# Antibody variants against an acidic face of acyl carrier protein

The surface covered by this antibody Fv was a largely helical face of acyl carrier protein from Lactobacillales. It combined a small hydrophobic patch of leucine, isoleucine and methionine with a spread of aspartates and glutamates. Every structure and every effect on binding described here came from computation, with no experiment behind it.

Target sequence: MLPTNTTVEIVSQLLVERFGVDENKVGNDLVFSRDLGADSLDIIEVVMQLEDKFEIRIADDDLENIQTMGDLVRIIDHEVASK

Starting Fv: VH: QVQLVQSGAEVKKPGASVKVSCKASGYTFTHDSIHWVRQAPGQGLEWMGRIKLRNGDTKYAPRLQDRVTMTRDTSTSTVYMELSSLRSEDTAVYYCARTLSIEDYGMDVWGQGTTVTVSS VL: DVVMTQSPLSLPVTLGQPASISCKSSQSSHSHRLSIFLNWFQQRPGQSPRRLIYKASNLASGVPDRFSGSGSGTDFTLKISRVEAEDVGVYYCMQGLPYPPTFGQGTRLEIK

The predicted pose of the binder on its target:
């Protein structure tokens, strides 16, 4: 189980590695479509990697609401807290 | 109405390169991805890679990534697939296929195919 | 790479009879999501592939309703309720997640 601050760090690292973006431009306000050119397949792949990393399962209904990095961090923190 | 029209058949020698074009028509260009899939004679389908038309982003099959390059020309709605260092095993029909909607995640429209023959 | 295993590889069928093609994924993790990116294609002799089914069970536009798809987890099935002469060809399943996308080996449907 990882602490909440570590959630932001882990998600940031994954986004940097996957999308090749500058670490300084990654944060909770990052919009996946606008800032990364991510489509729904990209988002689902990111979610699956994070489910493995945090040992959680994110509901399909929650996937529809993910637009920003902050959305994703919030969902992960909720699922981790509910374990 | 949507069509993908590919360039004509090619005959190449081993060690050469081939560049196949795929032109989209009959629809307003949006967030399409164009995939390339090849089929050797009597064999199944092999995914080669895809290019996002909006920004040129590419992903390639790991087996081919050293030899394949995909590009696009947005002014003509055309995608190109170039395969270098050709071998006889590269003899195949090369198809382009689009993914129009990300909710479908499928190749809903296919080009007519381009036969590439690699022989000495 | 995920291996998609189809069975049978050769399927002779009498006109008007049902046909069934199995497709199994080697992917074990996140198997509850595999159906989202599971597609079926038909390739008639001398033609380009044509999409029949997307998301494991949804019929593509213009495809007759004698075709159906089902399955979940790692096991998927394409069915033709009554085979017609125009159904001759090779049928492929394809998974689109995870990267890279992969096809099954194909099932050749023939009229016997």
């Amino acid at each position: 189980m990882l602490p909440t601050n570590t959630t932001v760090e882990i998600v940031s690292q994954l986004l940097v590695e996957r999308f090749g973006v500058d670490e300084n431009k990654v944060g909770n306000d990052l919009v996946f479509s606008r800032d990364l050119g991510a489509d729904s397949l990209d988002i689902i792949e990111v979610v699956m990697q994070l489910e493995d990393k945090f040992e959680i399962r994110i509901a399909d209904d929650d996937l529809e609401n993910i637009q920003t990095m902050g959305d994703l961090v919030r969902i992960i923190d909720h699922e981790v807290a509910s374990k | 109405q949507v069509q993908l029209v590919q360039s004509g058949a090619e005959v190449k020698k081993p060690g050469a390169s081939v560049k196949v074009s795929c032109k989209a028509s009959g629809y307003t260009f949006t967030h399409d991805s164009i995939h390339w899939v090849r089929q050797a004679p009597g064999q199944g389908l092999e995914w080669m890679g895809r290019i996002k038309l909006r920004n040129g982003d590419t992903k390639y099959a790991p087996r081919l990534q050293d030899r394949v390059t995909m590009t696009r020309d947005t002014s003509t709605s055309t995608v190109y697939m170039e395969l270098s260092s050709l071998r006889s095993e590269d003899t195949a029909v090369y198809y382009c296929a689009r993914t129009l909607s990300i909710e479908d995640y499928g190749m809903d429209v296919w080009g007519q195919g381009t036969t590439v023959t690699v022989s000495s | 790479d995920v291996v998609m295993t189809q069975s049978p590889l050769s399927l002779p069928v009498t006109l008007g009879q049902p046909a069934s093609i199995s497709c199994k994924s080697s992917q074990s993790s996140h198997s509850h999501r595999l159906s989202i990116f599971l597609n079926w294609f038909q390739q008639r002799p001398g033609q380009s592939p044509r999409r029949l089914i997307y998301k494991a069970s949804n019929l593509a536009s213009g495809v007759p309703d004698r075709f159906s798809g089902s399955g979940s987890g790692t096991d998927f099935t394409l069915k033709i309720s009554r085979v017609e002469a125009e159904d001759v060809g090779v049928y492929y399943c394809m998974q689109g997640l995870p990267y890279p996308p992969t096809f099954g080996q194909g099932t050749r449907l023939e009229i016997k």

Numbering is sequential along each chain and follows no antibody scheme. Binder residues carry VH or VL, and residues without a chain label are the target's.

In the starting model, VL F37 and VL L97 lay over the hydrophobic patch of L41, I44 and M48. VH K52 paired with D39 and D42, and VH K59 with E45, while CDR-L1 reached E51, D52 and D60.

## Round 1: VH I102D and VL I36K

VH I102, in CDR-H3, rested against D39, and VL I36, in CDR-L1, had no lasting contact. In summary, for VH I102D plus VL I36K, the predicted direction of binding was upward.

The new aspartate only grazed S40, and the lysine only grazed D60. VL F37 shifted from L41 to M48, where VL P98 also replaced VL L97, and VH K52 lost its hydrogen bond to the G37 backbone. A lysine near an acidic surface may have helped, but such light contacts explained little. Both edits were carried forward.

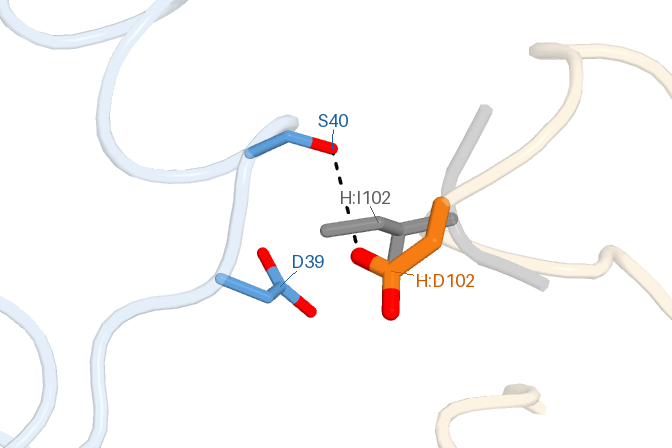
VH I102D beside D39 and S40, with the old side chain gray, the new one orange and target residues blue. Here and below, any dashes link polar atoms that lie close in one sampled model; the text goes by what most predictions agree on, which may be fewer bonds.

## Round 2: VH S101W and VL H30I

VH S101 touched L41 and made a backbone hydrogen bond to S40. VL H30 lay against M48 and E51, hydrogen bonding to E51, D52 and the M48 backbone. With VH S101W and VL H30I, the binder was predicted to grip the target worse than the best design so far.

The variant could not be placed reliably. Isoleucine cannot make histidine's side-chain hydrogen bonds, and tryptophan may have crowded the interface, so either could have been responsible. Neither was kept.

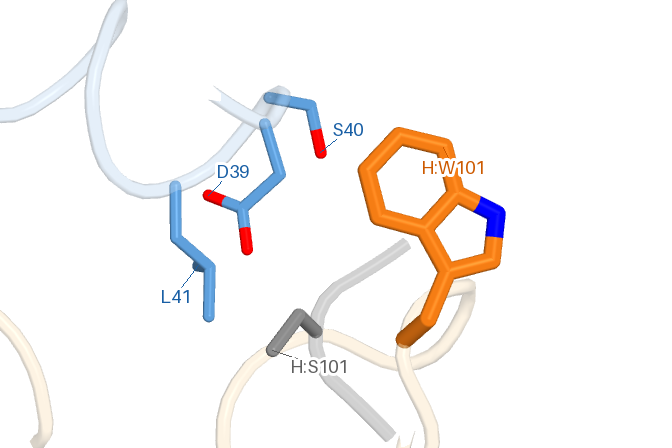
VH S101W overlaid on the earlier pose, near D39, S40 and L41.

## Round 3: VH Y105F and VL R33S

VH Y105 covered L41 and I44. VL R33 lay along M48, formed salt bridges to E51 and D60, and hydrogen bonded to the I58 backbone. Introducing VH Y105F and VL R33S gave a steep decline in computed binding.

No trustworthy pose emerged, and the pair was dropped. The tyrosine had lost only a hydroxyl, so the likelier cause was serine's lack of the charge and reach needed to join two carboxylates.

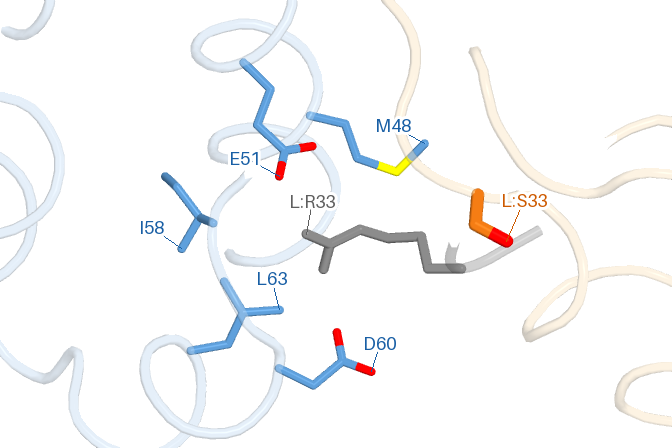
VL R33S overlaid on the earlier pose, among M48, E51, I58, D60 and L63.

## Round 4: VH D102L and VL R33Q

VH D102 just brushed S40, while VL R33 bridged E51 and D60. For VH D102L with VL R33Q, the modelled direction of binding was downward.

Leucine brushed S40 much as aspartate had. Glutamine settled against I44 without the arginine's salt bridges or backbone bond, and neighbouring contacts shuffled, with VH Y105 leaving L41. A neutral amide was probably a poor substitute between two acids, though the VH edit may also have cost something. Both were set aside.

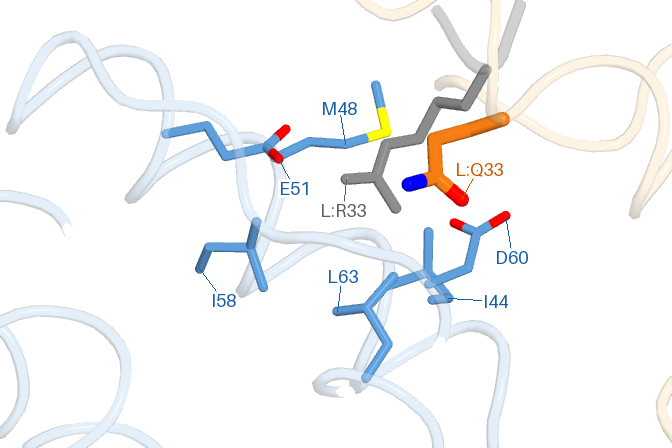
VL R33Q with I44, M48, E51, I58, D60 and L63.

## Round 5: VH K52P and VL S29G

VH K52, in CDR-H2, formed salt bridges to D39 and D42, whereas VL S29 scarcely reached D52. With VH K52P and VL S29G, the expected grip on the target was weaker.

Proline made no steady contact, and glycine only skimmed R57. VH K59 picked up D42, but VL H30 no longer packed against E51, nor VL F37 against M48. The missing lysine charge was the simplest explanation, although both edits could also have altered loop shape. The round 1 design stayed.

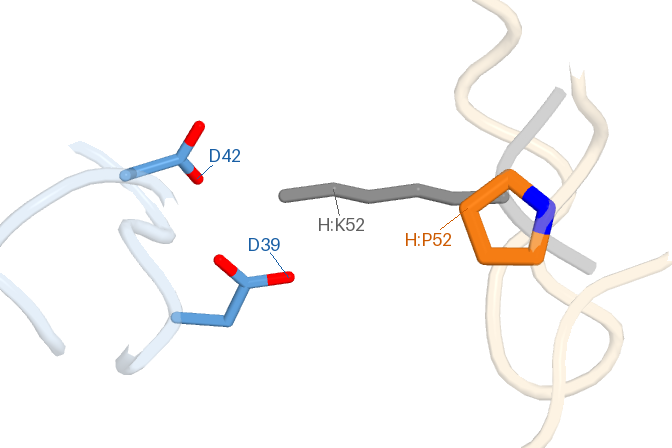
VH K52P next to D39 and D42.

## Round 6: VL H30S and VL H32N

Of these two histidines, VL H30 engaged M48, E51 and D52, and VL H32 leaned on R57. Putting in VL H30S and VL H32N brought a decline in predicted binding.

Serine was left with a faint touch on I56 and asparagine with one on R57. VL R33 now sat against R57, bringing like charges together. The smaller side chains seemingly could not sustain the histidines' packing and hydrogen bonds, and were not retained.

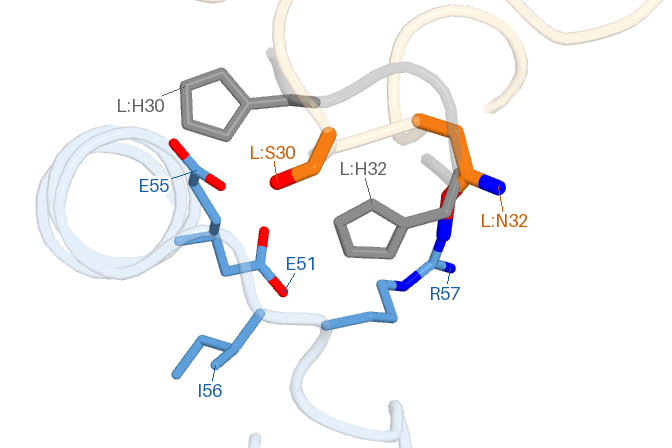
VL H30S and VL H32N near E51, E55, I56 and R57, with the old binder overlaid on the new pose.

## Round 7: VH S33L and VL H32G

VH S33, in CDR-H1, had no stable partner, and VL H32 rested on R57. Taken together, VH S33L and VL H32G moved predicted binding in neither direction.

Leucine grazed D39, and glycine lost touch with the target. Other contacts were traded: VL K36 met D60 and VH K52 regained G37, while VL F37 and VL P98 left M48. The histidine's contact with R57 looked dispensable, which pointed to VL H30 as the greater loss in round 6. The best design so far was unchanged.

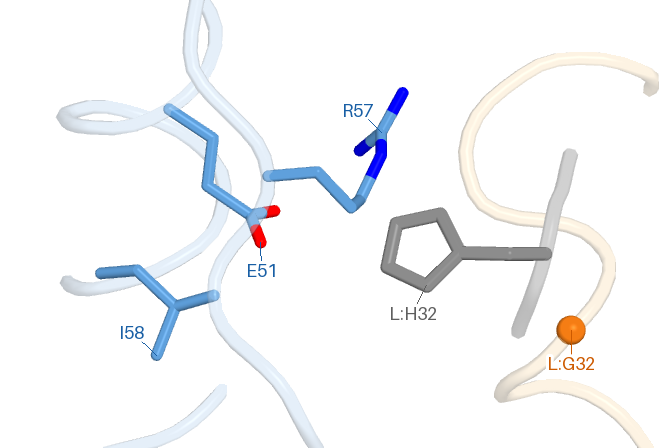
VL H32G with E51, R57 and I58.

## Round 8: VH S101M and VL Y99F

VH S101 contacted S40 and L41. VL Y99, in CDR-L3, lay against E45 and made a backbone hydrogen bond to it. With VH S101M and VL Y99F, the binder was modelled to grip the target about the same.

Methionine found no steady partner, while phenylalanine kept the bond to E45, which needed no hydroxyl. VH K59 gained a salt bridge to D42. The serine's contacts were apparently minor or compensated. Neither edit was adopted.

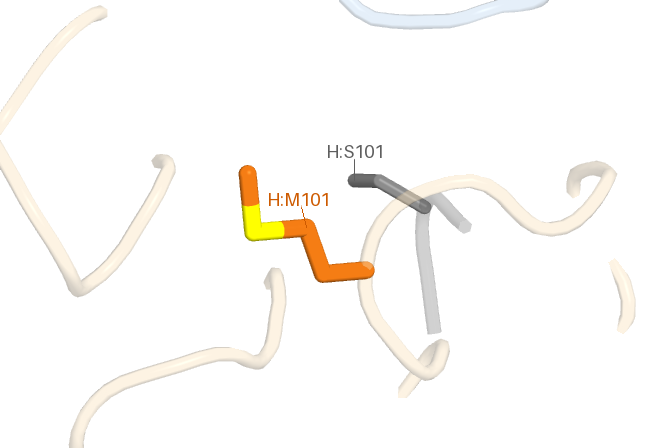
VH S101M, with the old binder overlaid on the new pose and no target residue near enough to draw.

## Round 9: VH Y105F and VL R33G

VH Y105 sat on L41 and I44, and VL R33 tied together E51, D60 and the I58 backbone. Introducing VH Y105F and VL R33G produced a decline in expected binding.

The pose was uncertain, and the pair was discarded. Loss of the arginine was again the probable cause. Nothing in the contacts explained why glycine fared less badly than serine had alongside the same VH edit.

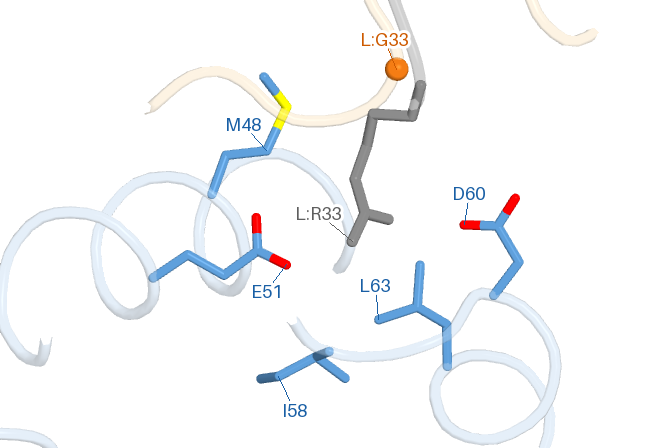
VL R33G overlaid on the earlier pose, among M48, E51, I58, D60 and L63.

## Round 10: VH S101K and VL H30R

VH S101 lay by S40 and L41, and VL H30 hydrogen bonded to E51 and D52. For VH S101K plus VL H30R, the computed direction of binding was downward.

There was no dependable pose to inspect, and neither edit was kept. Extra positive charge was evidently not enough on this acidic face. The site beside E51 and D52 may have needed the compact geometry of an imidazole ring.

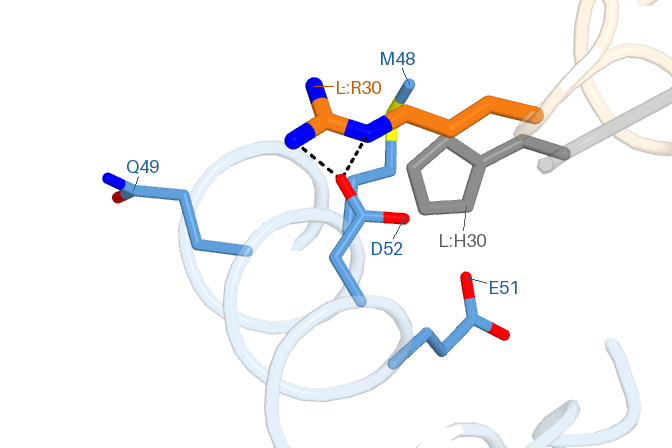
VL H30R with M48, Q49, E51 and D52.

## Round 11: VH S101R and VL Y99F

VH S101 again started against S40 and L41, and VL Y99 against E45. With VH S101R and VL Y99F, the predicted grip stayed about the same.

Arginine made no lasting contact, phenylalanine only brushed E45, and VH K59 again reached D42. The pair was not carried on. Since VH position 101 had accepted both methionine and arginine, the VL H30 edits became the stronger suspects in rounds 2 and 10.

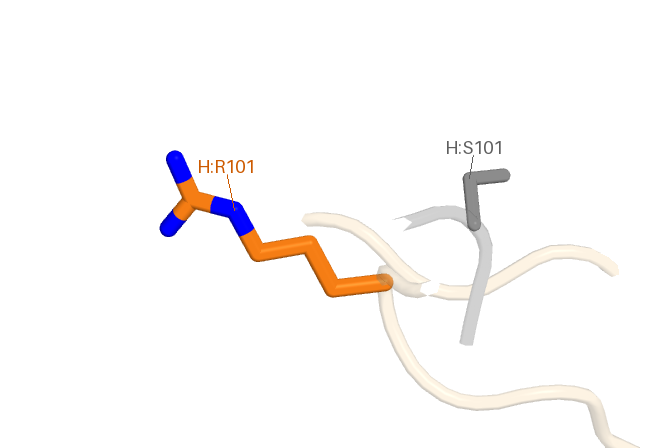
VH S101R, with the old binder overlaid on the new pose and no target residue near enough to draw.

## Round 12: VH Y105L and VL L97M

Both residues faced the hydrophobic patch, VH Y105 touching L41 and I44, and VL L97 only L41. Introducing VH Y105L and VL L97M gave an improvement in modelled binding.

The VH leucine held on to L41, and the methionine spread across L41, I44, E45 and M48. VL K36 settled against D60, while VH S101 lost its bond to S40 and VL F37 left M48. The aliphatic pair may have fitted the helix surface better, though their contributions could not be separated. Both entered the best design so far.

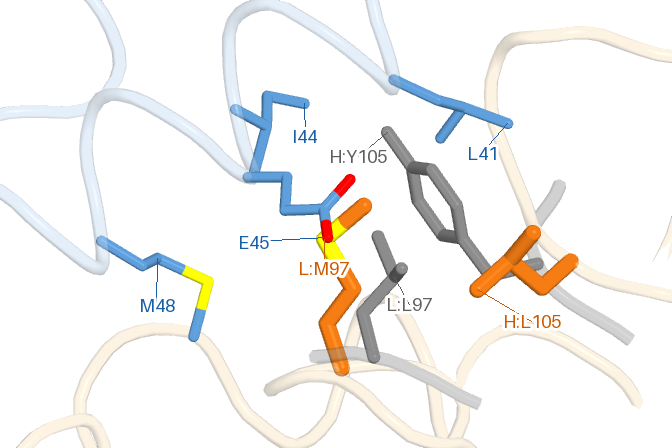
VL L97M and VH Y105L with L41, I44, E45 and M48.

## Round 13: VL H30F and VL S31H

VL H30 now lay against M48 and E51 and hydrogen bonded to D52 and the M48 backbone, while VL S31 skimmed R57. For VL H30F with VL S31H, the predicted direction of binding was sharply downward.

Phenylalanine merely rested on D52, the new histidine found no steady partner, and VL P98 left M48. An apolar ring against a carboxylate, with no hydrogen bonds to offer, was the likely problem. The round 12 design stood.

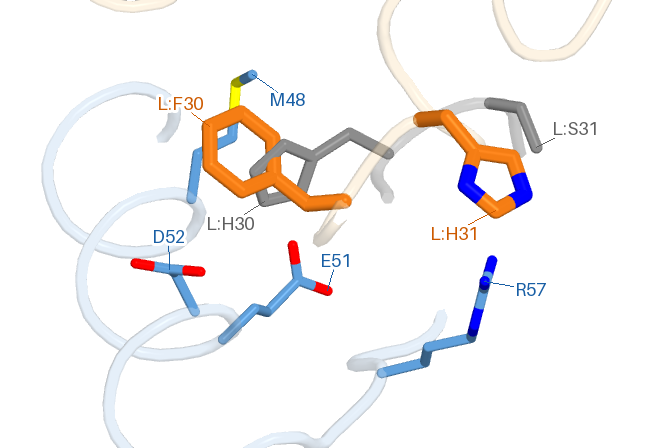
VL H30F and VL S31H with M48, E51, D52 and R57.

## Round 14: VL M97L and VL P98F

VL M97 spanned L41, I44, E45 and M48, and its neighbour VL P98 touched M48. With VL M97L, which restored the starting leucine, and VL P98F, the binder was predicted to grip the target better.

Both side chains converged on M48, and VH K52 recovered its bond to the G37 backbone. In CDR-L1, VL R33 left M48, VL K36 left D60, and VL H32 lost a bond to E51. Aromatic rings pack well against methionine, which may explain the gain, though removing proline could also have relaxed the loop. Both edits were kept.

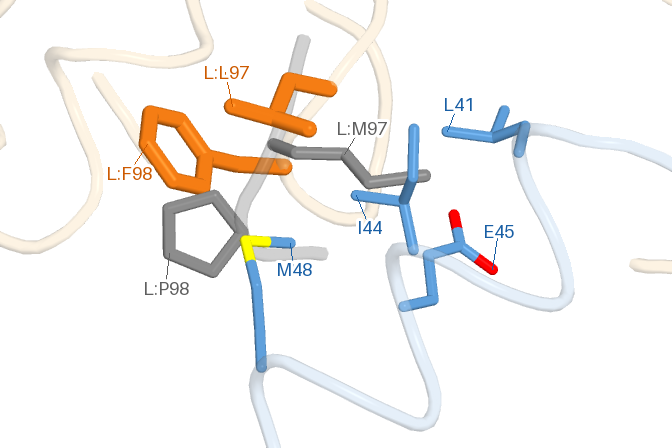
VL M97L and VL P98F with L41, I44, E45 and M48.

## Round 15: VL R33T and VL F37I

VL R33 still held E51, D60 and the I58 backbone, and now touched L63. VL F37 covered L41 and I44. Bringing in VL R33T and VL F37I caused a large decline in computed binding.

No reliable pose was found, and the edits were dropped. The short, beta-branched replacements presumably gave up both the salt bridges and some hydrophobic cover.

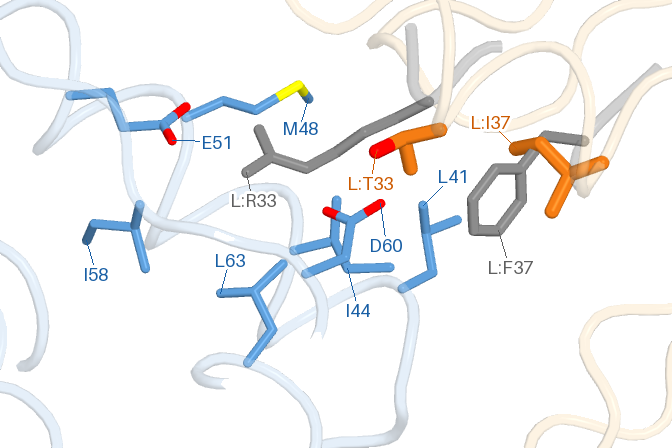
VL R33T and VL F37I overlaid on the earlier pose, near L41, I44, E51, I58 and D60.

## Round 16: VH L105I and VL R33V

VH L105 no longer had a steady contact, whereas VL R33 engaged E51, I58, D60 and L63. For VH L105I plus VL R33V, the expected direction of binding was steeply downward.

Isoleucine likewise made no steady contact, and valine simply lay against D60. Replacing a charge partner with a hydrocarbon probably accounted for most of the loss. Neither edit was retained.

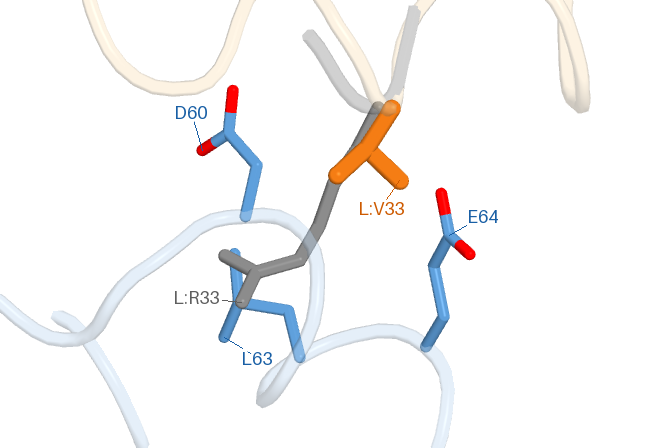
VL R33V near D60, L63 and E64, with the old binder overlaid on the new pose.

## The best design and what the target wants

The round 14 design was the best overall, differing from the start by VH I102D, VH Y105L, VL I36K and VL P98F. Its predicted binding was far better than the start's, with moderate confidence in the modelled interface.

Final Fv: VH: QVQLVQSGAEVKKPGASVKVSCKASGYTFTHDSIHWVRQAPGQGLEWMGRIKLRNGDTKYAPRLQDRVTMTRDTSTSTVYMELSSLRSEDTAVYYCARTLSDEDLGMDVWGQGTTVTVSS VL: DVVMTQSPLSLPVTLGQPASISCKSSQSSHSHRLSKFLNWFQQRPGQSPRRLIYKASNLASGVPDRFSGSGSGTDFTLKISRVEAEDVGVYYCMQGLFYPPTFGQGTRLEIK

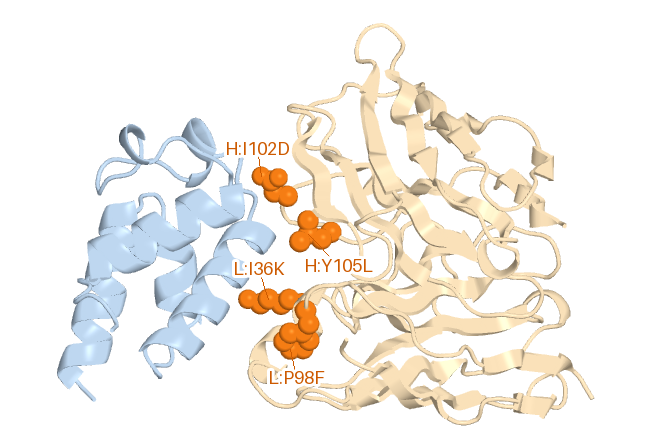
The final complex, with the target pale blue, the binder pale orange and side chains that differ from the start as orange spheres.

The predictions favored specific polar partners for the target's acids: arginine at VL 33 for E51, D60 and the I58 backbone, histidine at VL 30 for E51 and D52, and, on thinner evidence, lysine at VH 52 for D39 and D42. Every variant that replaced one of these fared worse, although each also carried a second edit. VH K59 paired with E45 but was never varied.

Over the hydrophobic patch, they favored apolar cover, with VL F37 on L41 and I44, and VL L97 and VL F98 on M48. VH 101 and VL 32 appeared more forgiving, as did the hydroxyl of VL Y99. The predictions argued against shorter, neutral side chains at VL 33, against apolar, tiny or long basic ones at VL 30, and against relying on added positive charge merely because the target is acidic.